# Fitting a minibinder to a CENP-V/GFA domain protein

How can a small helical protein cover nonpolar side chains on its target while accommodating the charged groups beside them? Burying hydrocarbon is generally favorable, but taking water away from a charge is costly unless a partner replaces it. This site, on a CENP-V/GFA domain-containing protein from Gammaproteobacteria, presents both kinds of surface.

The target: MDSYDGNCGCGKVTFSLSLPKLLHQYSPRKCDCDFCVARDIAYLSDPEGLLDIECSEPLDVQRQGSDQAEFVSCPHCKSVIAATFQAREKRVGAVNAALLQARSALGESMVVSPKVLTPAQKVARWQTLWLTVKMPGGARR

The starting 64-residue minibinder: GPSESEAREIVRRLLEILREAKKAGMNEEAFELFMVTLIFMIEEIEDEEVRRRFIRELRDIYQN

Predicted complex (target, then binder):
Amino acid sequence: MDSYDGNCGCGKVTFSLSLPKLLHQYSPRKCDCDFCVARDIAYLSDPEGLLDIECSEPLDVQRQGSDQAEFVSCPHCKSVIAATFQAREKRVGAVNAALLQARSALGESMVVSPKVLTPAQKVARWQTLWLTVKMPGGARR
Amino acid sequence: GPSESEAREIVRRLLEILREAKKAGMNEEAFELFMVTLIFMIEEIEDEEVRRRFIRELRDIYQN
């Protein structure tokens, strides 16, 4: 396991990402949904990884439309830190790769199209591919 | 339905097909649907260690 640090645009939110592979072995995934395209987000995850998010204030947590995923953002600069989903046993998610300090070491991004999946299929995909997320309690909804 | 041994062999073959299809430039929408189908088939395997190994392989195909 190797650890990589990152932060939001203003520095108020910091995080540590633990991964079982080296960063250059990962290709971030650009979701082609409108929300992610508008923000140019490419996501990174590994089901054996851990994202540990820290912030001195409650994080912003919002859903988009009727989507089941929750987007975790900085309460100050509004940078999207991660897309998350609260499963029964744990929260899972994928981090915004652009916020990693070592982001230049990442492999080439690839386009993915999870929008073709049903709600149940999306949940199965998230619980299989996403990493464990730890974040402060008291998130702002 | 297939025996546990037959189900494992089917999943193994489909994982190889998915890997080769990705290398050949499989359409992104088709890839997502194929991958999720495999996830559901893997979930039907009773042996937890076998499921874990197949999920690792699927992750490697998807992320690499």

All structures and outcomes here are computed predictions, and none has been checked by experiment. Each variant is made from and compared with the reference, the best design so far. Mutations always refer to the binder.

## Helix 2 and the binder's C-terminal end

Binder Glu29, in helix 2, rests on target Val116, while the terminal Asn64 grazes target Lys21 and Gln25. Is E29K+N64D expected to enhance or reduce affinity?

It is expected to reduce it sharply. No reliable pose emerges, so neither charge change can be singled out.

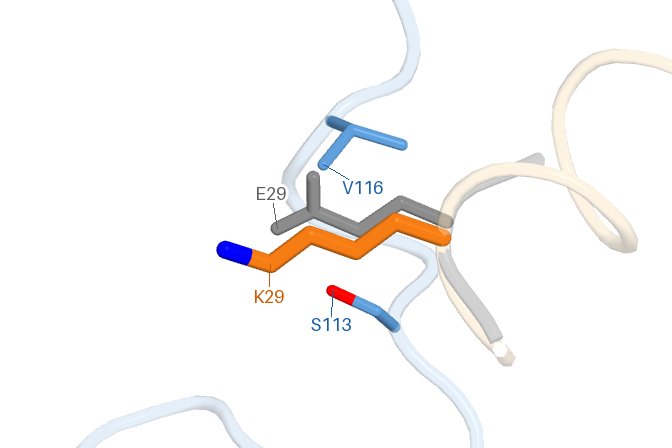
E29K beside target Ser113 and Val116, with the old side chain gray, the new one orange and target residues blue. Dashes in these pictures mark polar contacts in a single prediction; the text goes by what most predictions agree on, which may be fewer bonds.

Binder Glu32 forms a salt bridge with target Arg125 and touches Ser113 and Pro114. Binder Leu33 meets target Val116, and Gln63, in helix 3, touches target Tyr26 and hydrogen-bonds to the Ser45 backbone. What does E32D+L33T+Q63I do to affinity?

Predicted affinity falls steeply, and the binding mode becomes uncertain. Aspartate may be too short for the bridge, and isoleucine has no side-chain hydrogen bond to offer.

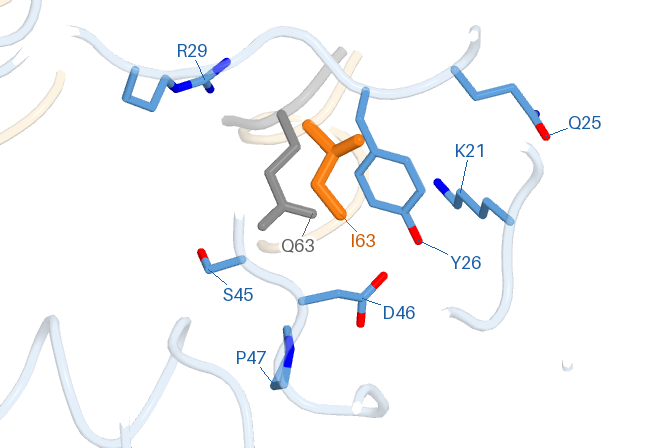
Q63I with target Tyr26, Arg29 and Ser45.

Binder Ile39, in helix 2, lies against target Thr128, while the binder's Asn64 makes only glancing contact. Does I39Y+N64H change the binder's hold?

Yes, it is predicted to lose much of its hold, with no dependable pose. Tyrosine may be too bulky here.

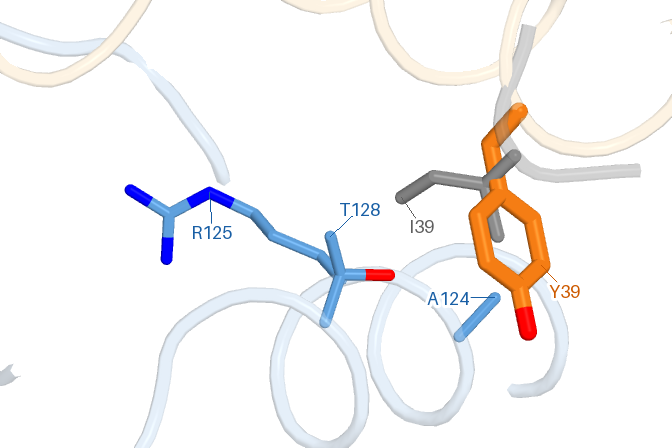
I39Y with target Ala124, Arg125 and Thr128.

Binder Lys22, in helix 1, grazes target Met110, while binder Glu32 and Arg56 pair with target Arg125 and Glu48, respectively. Does K22R+E32S+R56M strengthen or weaken the complex?

It greatly weakens the modelled complex, whose geometry becomes unclear. Removing two salt-bridging side chains is a plausible cause.

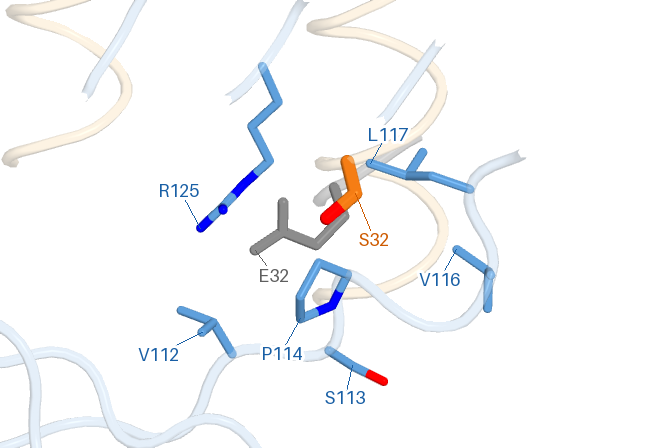
E32S with target Ser113, Pro114 and Arg125.

Binder Leu33 touches target Val116, and binder Val36 sits against target Leu117 and Gln121. In helix 3, Tyr62 contacts target Arg29, Val112 and Leu129 and hydrogen-bonds to Arg125. Should L33N+V36L+Y62W be a priority to make?

No, predicted binding drops heavily, and the binder cannot be placed reliably. The larger side chains at 36 and 62 may crowd the interface.

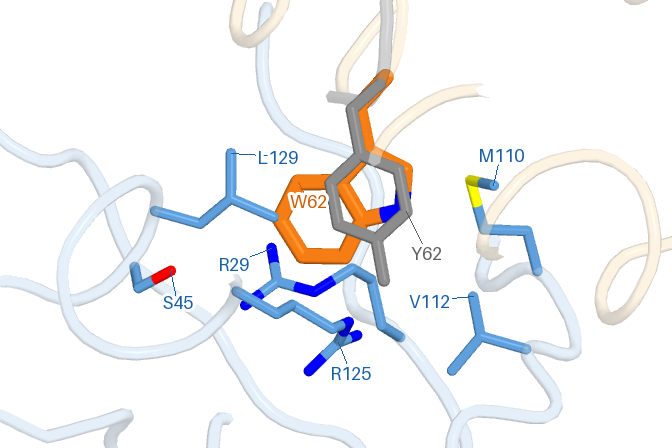
Y62W overlaid near target Arg29, Val112, Arg125 and Leu129.

## Helix 3 and the target's acidic loop

Binder Leu33 meets target Val116, and binder Phe40 covers target Gln121 and Ala124. Binder Arg59 bridges to target Asp46 and Glu48, touches Pro47 and lies near the positive Lys21. Is L33R+F40Y+R59N expected to enhance or reduce affinity?

It is expected to enhance it, and this variant becomes the reference. Binder Arg33 and Tyr40 keep their predecessors' contacts, while Asn59 hydrogen-bonds to target Asp46 and still touches Pro47. A neutral amide may suit these mixed charges, although any of the three mutations could be responsible.

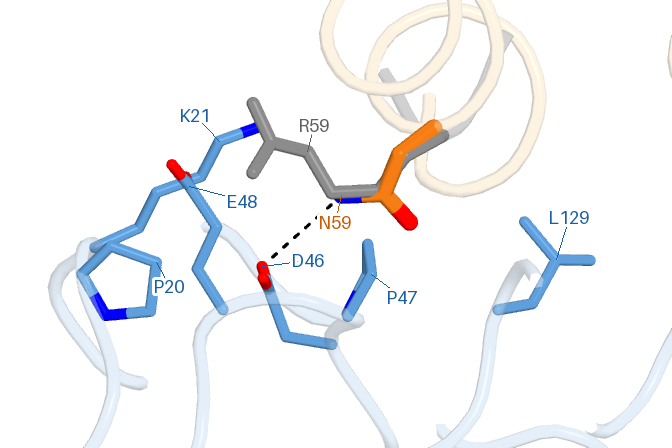
R59N with target Lys21, Asp46, Pro47 and Glu48.

Binder Met35, in helix 2, lies against target Arg125 and Leu129, and binder Gln63 engages target Tyr26 and the Ser45 backbone. What does M35L+Q63L do to affinity?

It lowers predicted affinity. Binder Leu35 scarcely reaches methionine's partners. Leu63 still touches target Tyr26 and gains a backbone hydrogen bond to Arg29, but loses the bond to Ser45. In this reference, looser packing and that lost bond may outweigh the gain.

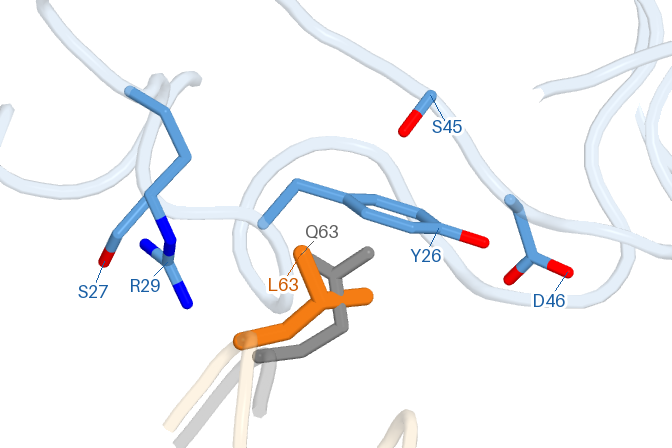
Q63L with target Tyr26, Arg29 and Ser45.

Binder Glu28, in helix 2, skims target Val111 and Val112. Binder Asn59 engages target Asp46 and Pro47, and Gln63 meets target Tyr26 and Ser45. Does the binder hold on differently with E28P+N59R+Q63L?

Not really: its predicted hold is about the same, so the reference stays. Pro28 settles against both target valines, Arg59 contacts target Pro47 and bonds to the Thr128 backbone, and Leu63 meets target Arg29 and Leu129. Losses elsewhere, including binder Met35's contact with target Leu129, may offset these gains.

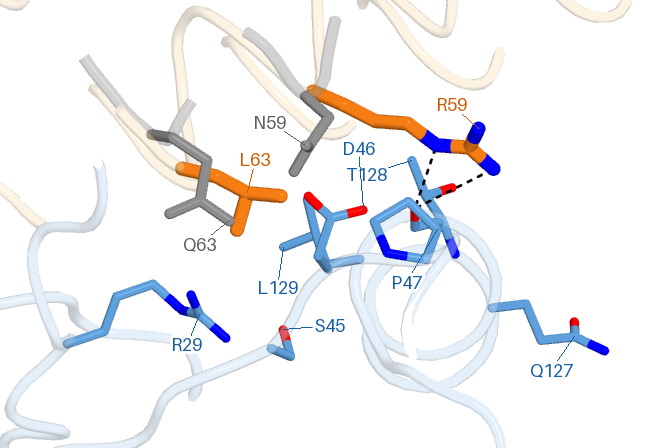
Q63L+N59R with target Arg29, Pro47, Thr128 and Leu129.

## Around the target helix bearing Arg125

Binder Glu29 touches target Val116, Glu32 pairs with target Arg125, and Glu43 brushes target Ala124 and Thr128. Does E29R+E32K+E43N strengthen or weaken the complex?

It is predicted to weaken it severely, leaving no trustworthy pose. Lysine at 32 would probably repel the arginine that glutamate attracts.

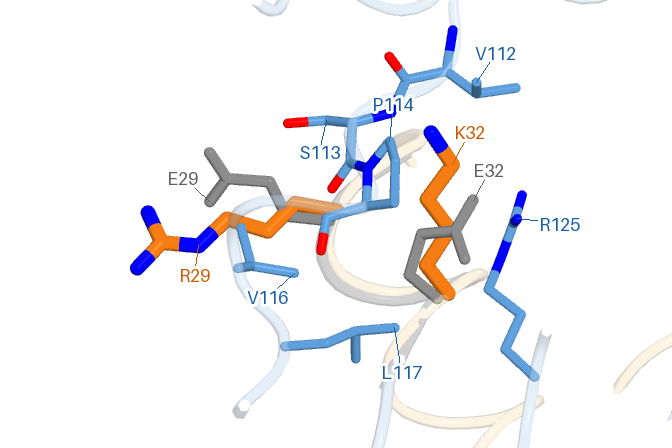
E32K+E29R overlaid near target Val116 and Arg125.

Binder Val36 contacts target Leu117 and Gln121, while Tyr62 engages target Arg29, Arg125 and Leu129. Does V36H+Y62E deserve priority?

No, computed binding is far poorer and the pose is unresolved. Glutamate might attract the arginines, but it probably cannot replace an aromatic ring's packing, and histidine may fit badly in valine's place.

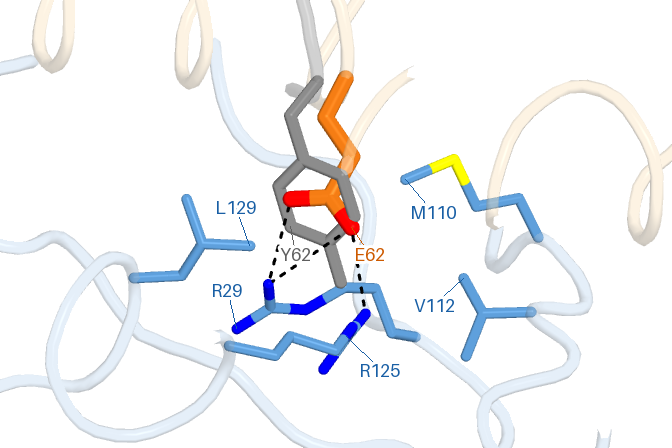
Y62E with target Arg29, Arg125 and Leu129.

Binder Ile39 touches target Ala124 and Thr128, Tyr40 covers target Gln121 and Ala124, and Tyr62 engages target Arg29, Arg125 and Leu129. Is I39E+Y40M+Y62W expected to enhance or reduce affinity?

It is expected to reduce it, and the binder docks differently. Glu39 now bridges to target Arg29 and Arg125, Met40 meets target Leu129, and Trp62 lies against target Asp32 and Val111. The new carboxylate may draw the binder toward the arginines at the expense of its former packing.

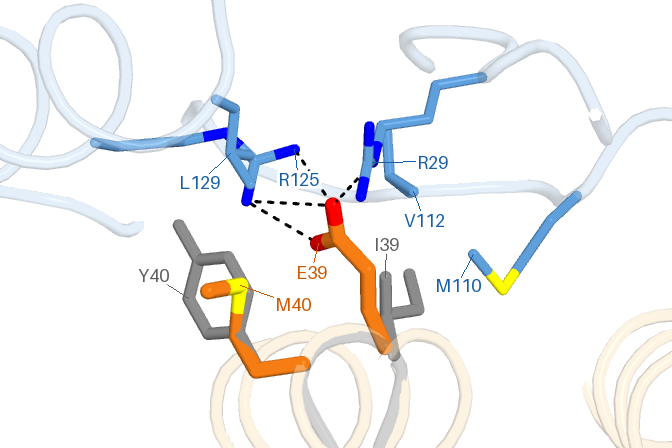
I39E+Y40M overlaid near target Arg29, Arg125 and Leu129.

Binder Glu32 pairs with target Arg125, and Ile39 meets target Ala124 and Thr128. In helix 3, Ile55 touches target Pro47 and Thr128. What does E32H+I39L+I55W do to affinity?

Predicted affinity drops greatly, with no clear docking arrangement. Losing the negative charge and adding a bulky indole could both contribute.

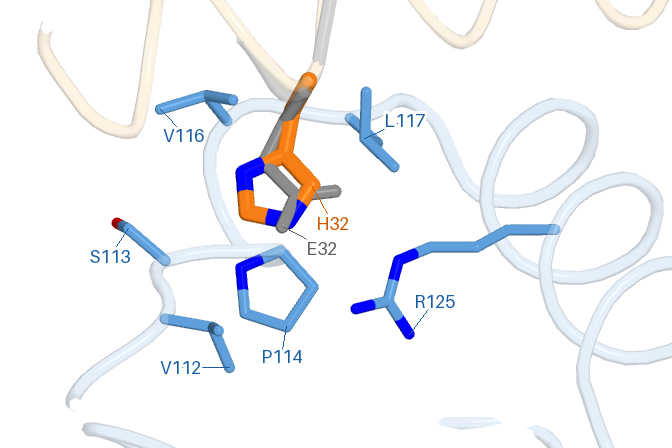
E32H overlaid near target Ser113, Leu117 and Arg125.

Along helix 2, Glu29 meets target Val116, Glu32 bridges to target Arg125, and Val36 touches target Leu117 and Gln121. Does E29L+E32Y+V36T alter the binder's hold?

Yes, the modelled hold is much weaker and the placement uncertain. Tyrosine cannot keep the salt bridge, and threonine may bury an unpaired hydroxyl.

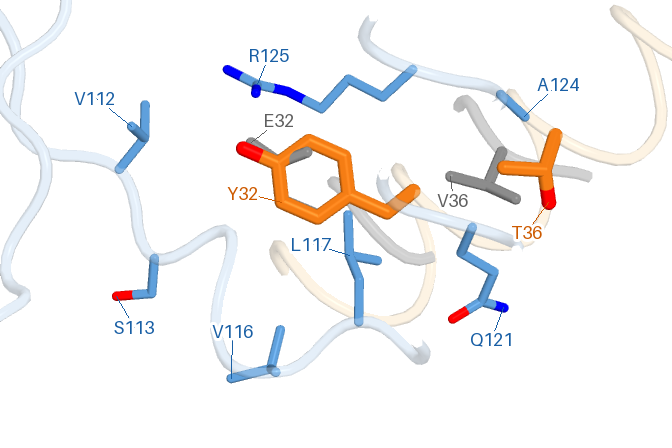
E32Y+V36T with target Leu117, Gln121 and Arg125.

Binder Glu28 skims target Val111 and Val112, Arg33 rests on target Val116, and Tyr62 engages target Arg29, Arg125 and Leu129. Does E28L+R33V+Y62I strengthen or weaken the complex?

It greatly weakens the predicted complex, and no convincing pose remains. A likely contributor is that isoleucine lacks both tyrosine's reach and its hydroxyl.

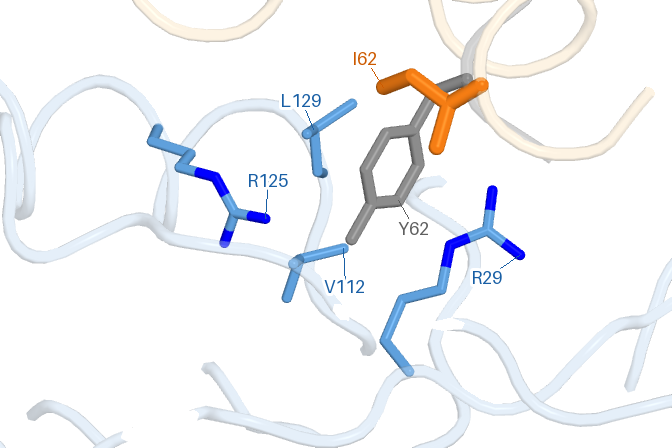
Y62I overlaid near target Arg29, Val112, Arg125 and Leu129.

Binder Lys22 lies near the like-charged target Arg29, and Ile39 touches target Ala124 and Thr128. Binder Tyr62 hydrogen-bonds to target Arg29 and Arg125. Should K22A+I39V+Y62R be prioritized?

No, expected binding falls a long way, without a reliable pose. Placing arginine beside two target arginines probably costs more than removing the lysine saves.

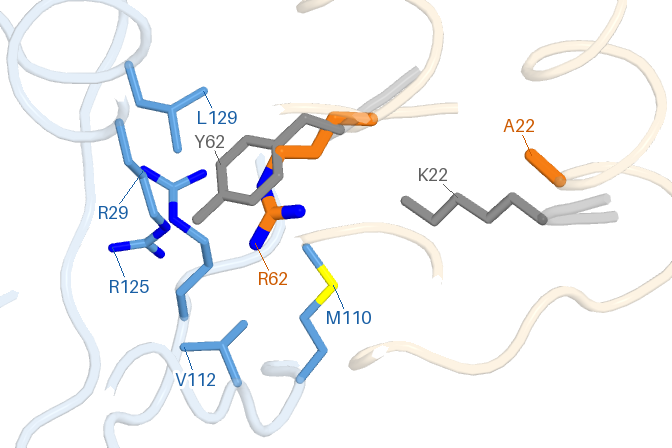
Y62R+K22A with target Arg29, Met110 and Arg125.

Binder Val36 sits against target Leu117 and Gln121, and Asn59 engages target Asp46 and Pro47. Is V36R+N59Y expected to enhance or reduce affinity?

It is expected to reduce it greatly. Tyr59 spreads across target Tyr26, Ser45, Asp46 and Pro47 and bonds to the Ser45 backbone, while binder Gln63 loses its bond there. Arg36 keeps target Gln121 but loses Leu117. The added loop contacts apparently cannot compensate, perhaps because position 36 needs a compact nonpolar group.

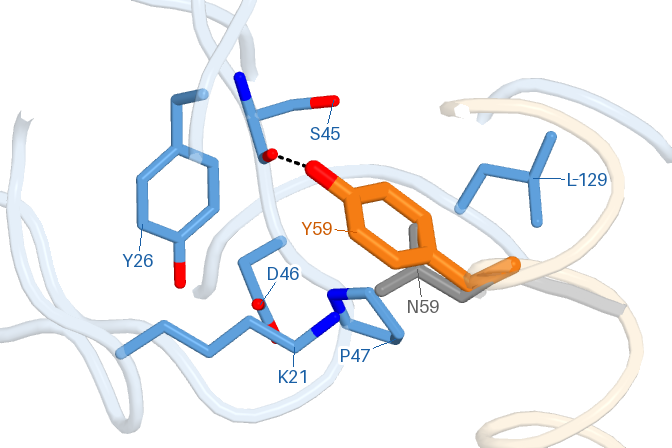
N59Y with target Tyr26, Ser45, Asp46 and Pro47.

## The start of helix 2 and the end of helix 3

Binder Glu28 lightly touches target Val111 and Val112, and Glu29 rests on target Val116. What does E28P+E29G do to affinity?

It raises predicted affinity, and this variant becomes the reference. Pro28 lies against target Val112, while Gly29 only brushes target Ser113 and Val116. Binder Glu32 gains contact with target Ser113 and Leu117, and Tyr62 regains target Val112. Proline is often tolerated at a helix's start, and shedding two charges beside valines may allow a closer fit.

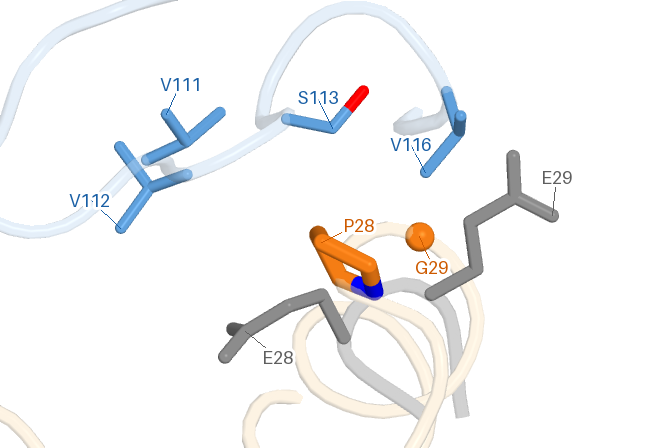
E28P+E29G with target Val111, Val112, Ser113 and Val116.

Target Arg125 receives a salt bridge from binder Glu32, packing from Met35 and a hydrogen bond from Tyr62; the latter two also touch target Leu129. Does the binder hold on differently with E32A+M35I+Y62F?

Yes, it is predicted to hold far less well, and its position is unclear. Removing both the carboxylate and the hydroxyl probably leaves the arginine without its polar partners.

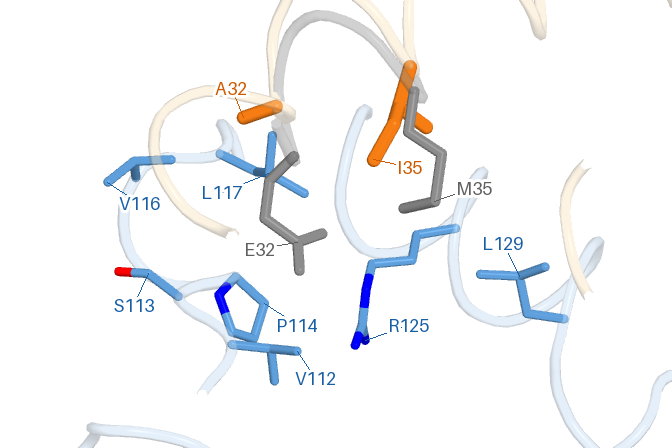
E32A+M35I overlaid near target Leu117, Arg125 and Leu129.

Binder Leu18, in helix 1, has no consistent target contact, and Met35 touches target Arg125 and Leu129. Binder Gln63 meets target Tyr26 and hydrogen-bonds to Ser27, Arg29 and Ser45. Does L18F+M35L+Q63L strengthen or weaken the complex?

It strengthens the predicted complex and becomes the reference. Phe18 also lacks a consistent target contact, and Leu35 retains target Arg125. Leu63 keeps the backbone bond to target Ser27 and lies against Arg29 and Asp46. Binder Arg56 gains a bridge to target Asp46, while Asn59 shifts its hydrogen bond to the target's Thr128 backbone.

M35L+Q63L is unfavorable in the earlier reference, so context matters. Phe18 might adjust the binder's internal packing, or Pro28 and Gly29 might change how it sits; the contacts do not settle this.

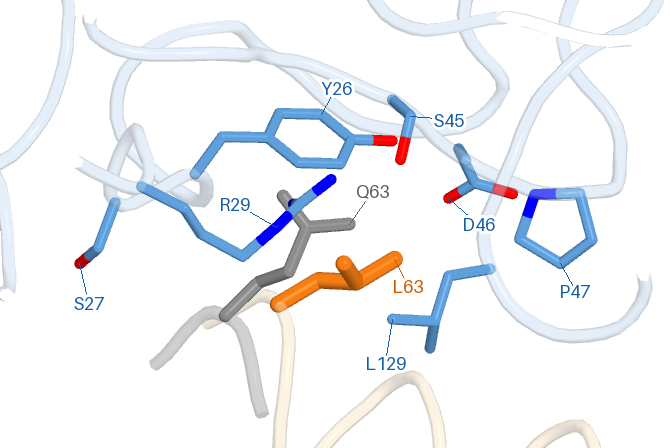
Q63L with target Ser27, Arg29 and Asp46.

## The whole interface

The best design carries L18F+E28P+E29G+L33R+M35L+F40Y+R59N+Q63L. It is predicted to bind far better than the start, and its interface is modelled with confidence.

Its sequence: GPSESEAREIVRRLLEIFREAKKAGMNPGAFERFLVTLIYMIEEIEDEEVRRRFIRELNDIYLN

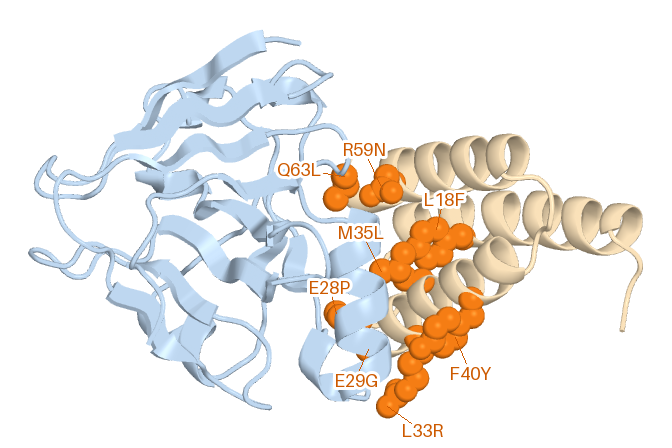
The final complex, with the target pale blue, the binder pale orange and side chains that differ from the start as orange spheres.

The predictions favor a binder that gives target Arg125 two polar partners, glutamate at 32 and tyrosine at 62. They also favor compact nonpolar packing beside them, with binder Val36 against target Leu117 and Gln121, and Ile39 against target Ala124 and Thr128. Every variant that alters one of these four positions fares worse, although each carries other mutations too.

Around this center, the favored design places Pro28 on target Val112, followed by a small Gly29, and an aromatic ring at 40 over target Gln121 and Ala124. In helix 3, Arg56 pairs with target Asp46 and Glu48, Asp60 pairs with target Lys21, and Asn59 supplies a neutral hydrogen-bonding group. Leucines at 35 and 63 depend on their context.

The predictions argue against shortening, neutralizing or reversing the charged side chain at 32, replacing tyrosine at 62 even with another aromatic, and adding bulk or polarity at 36 or 39.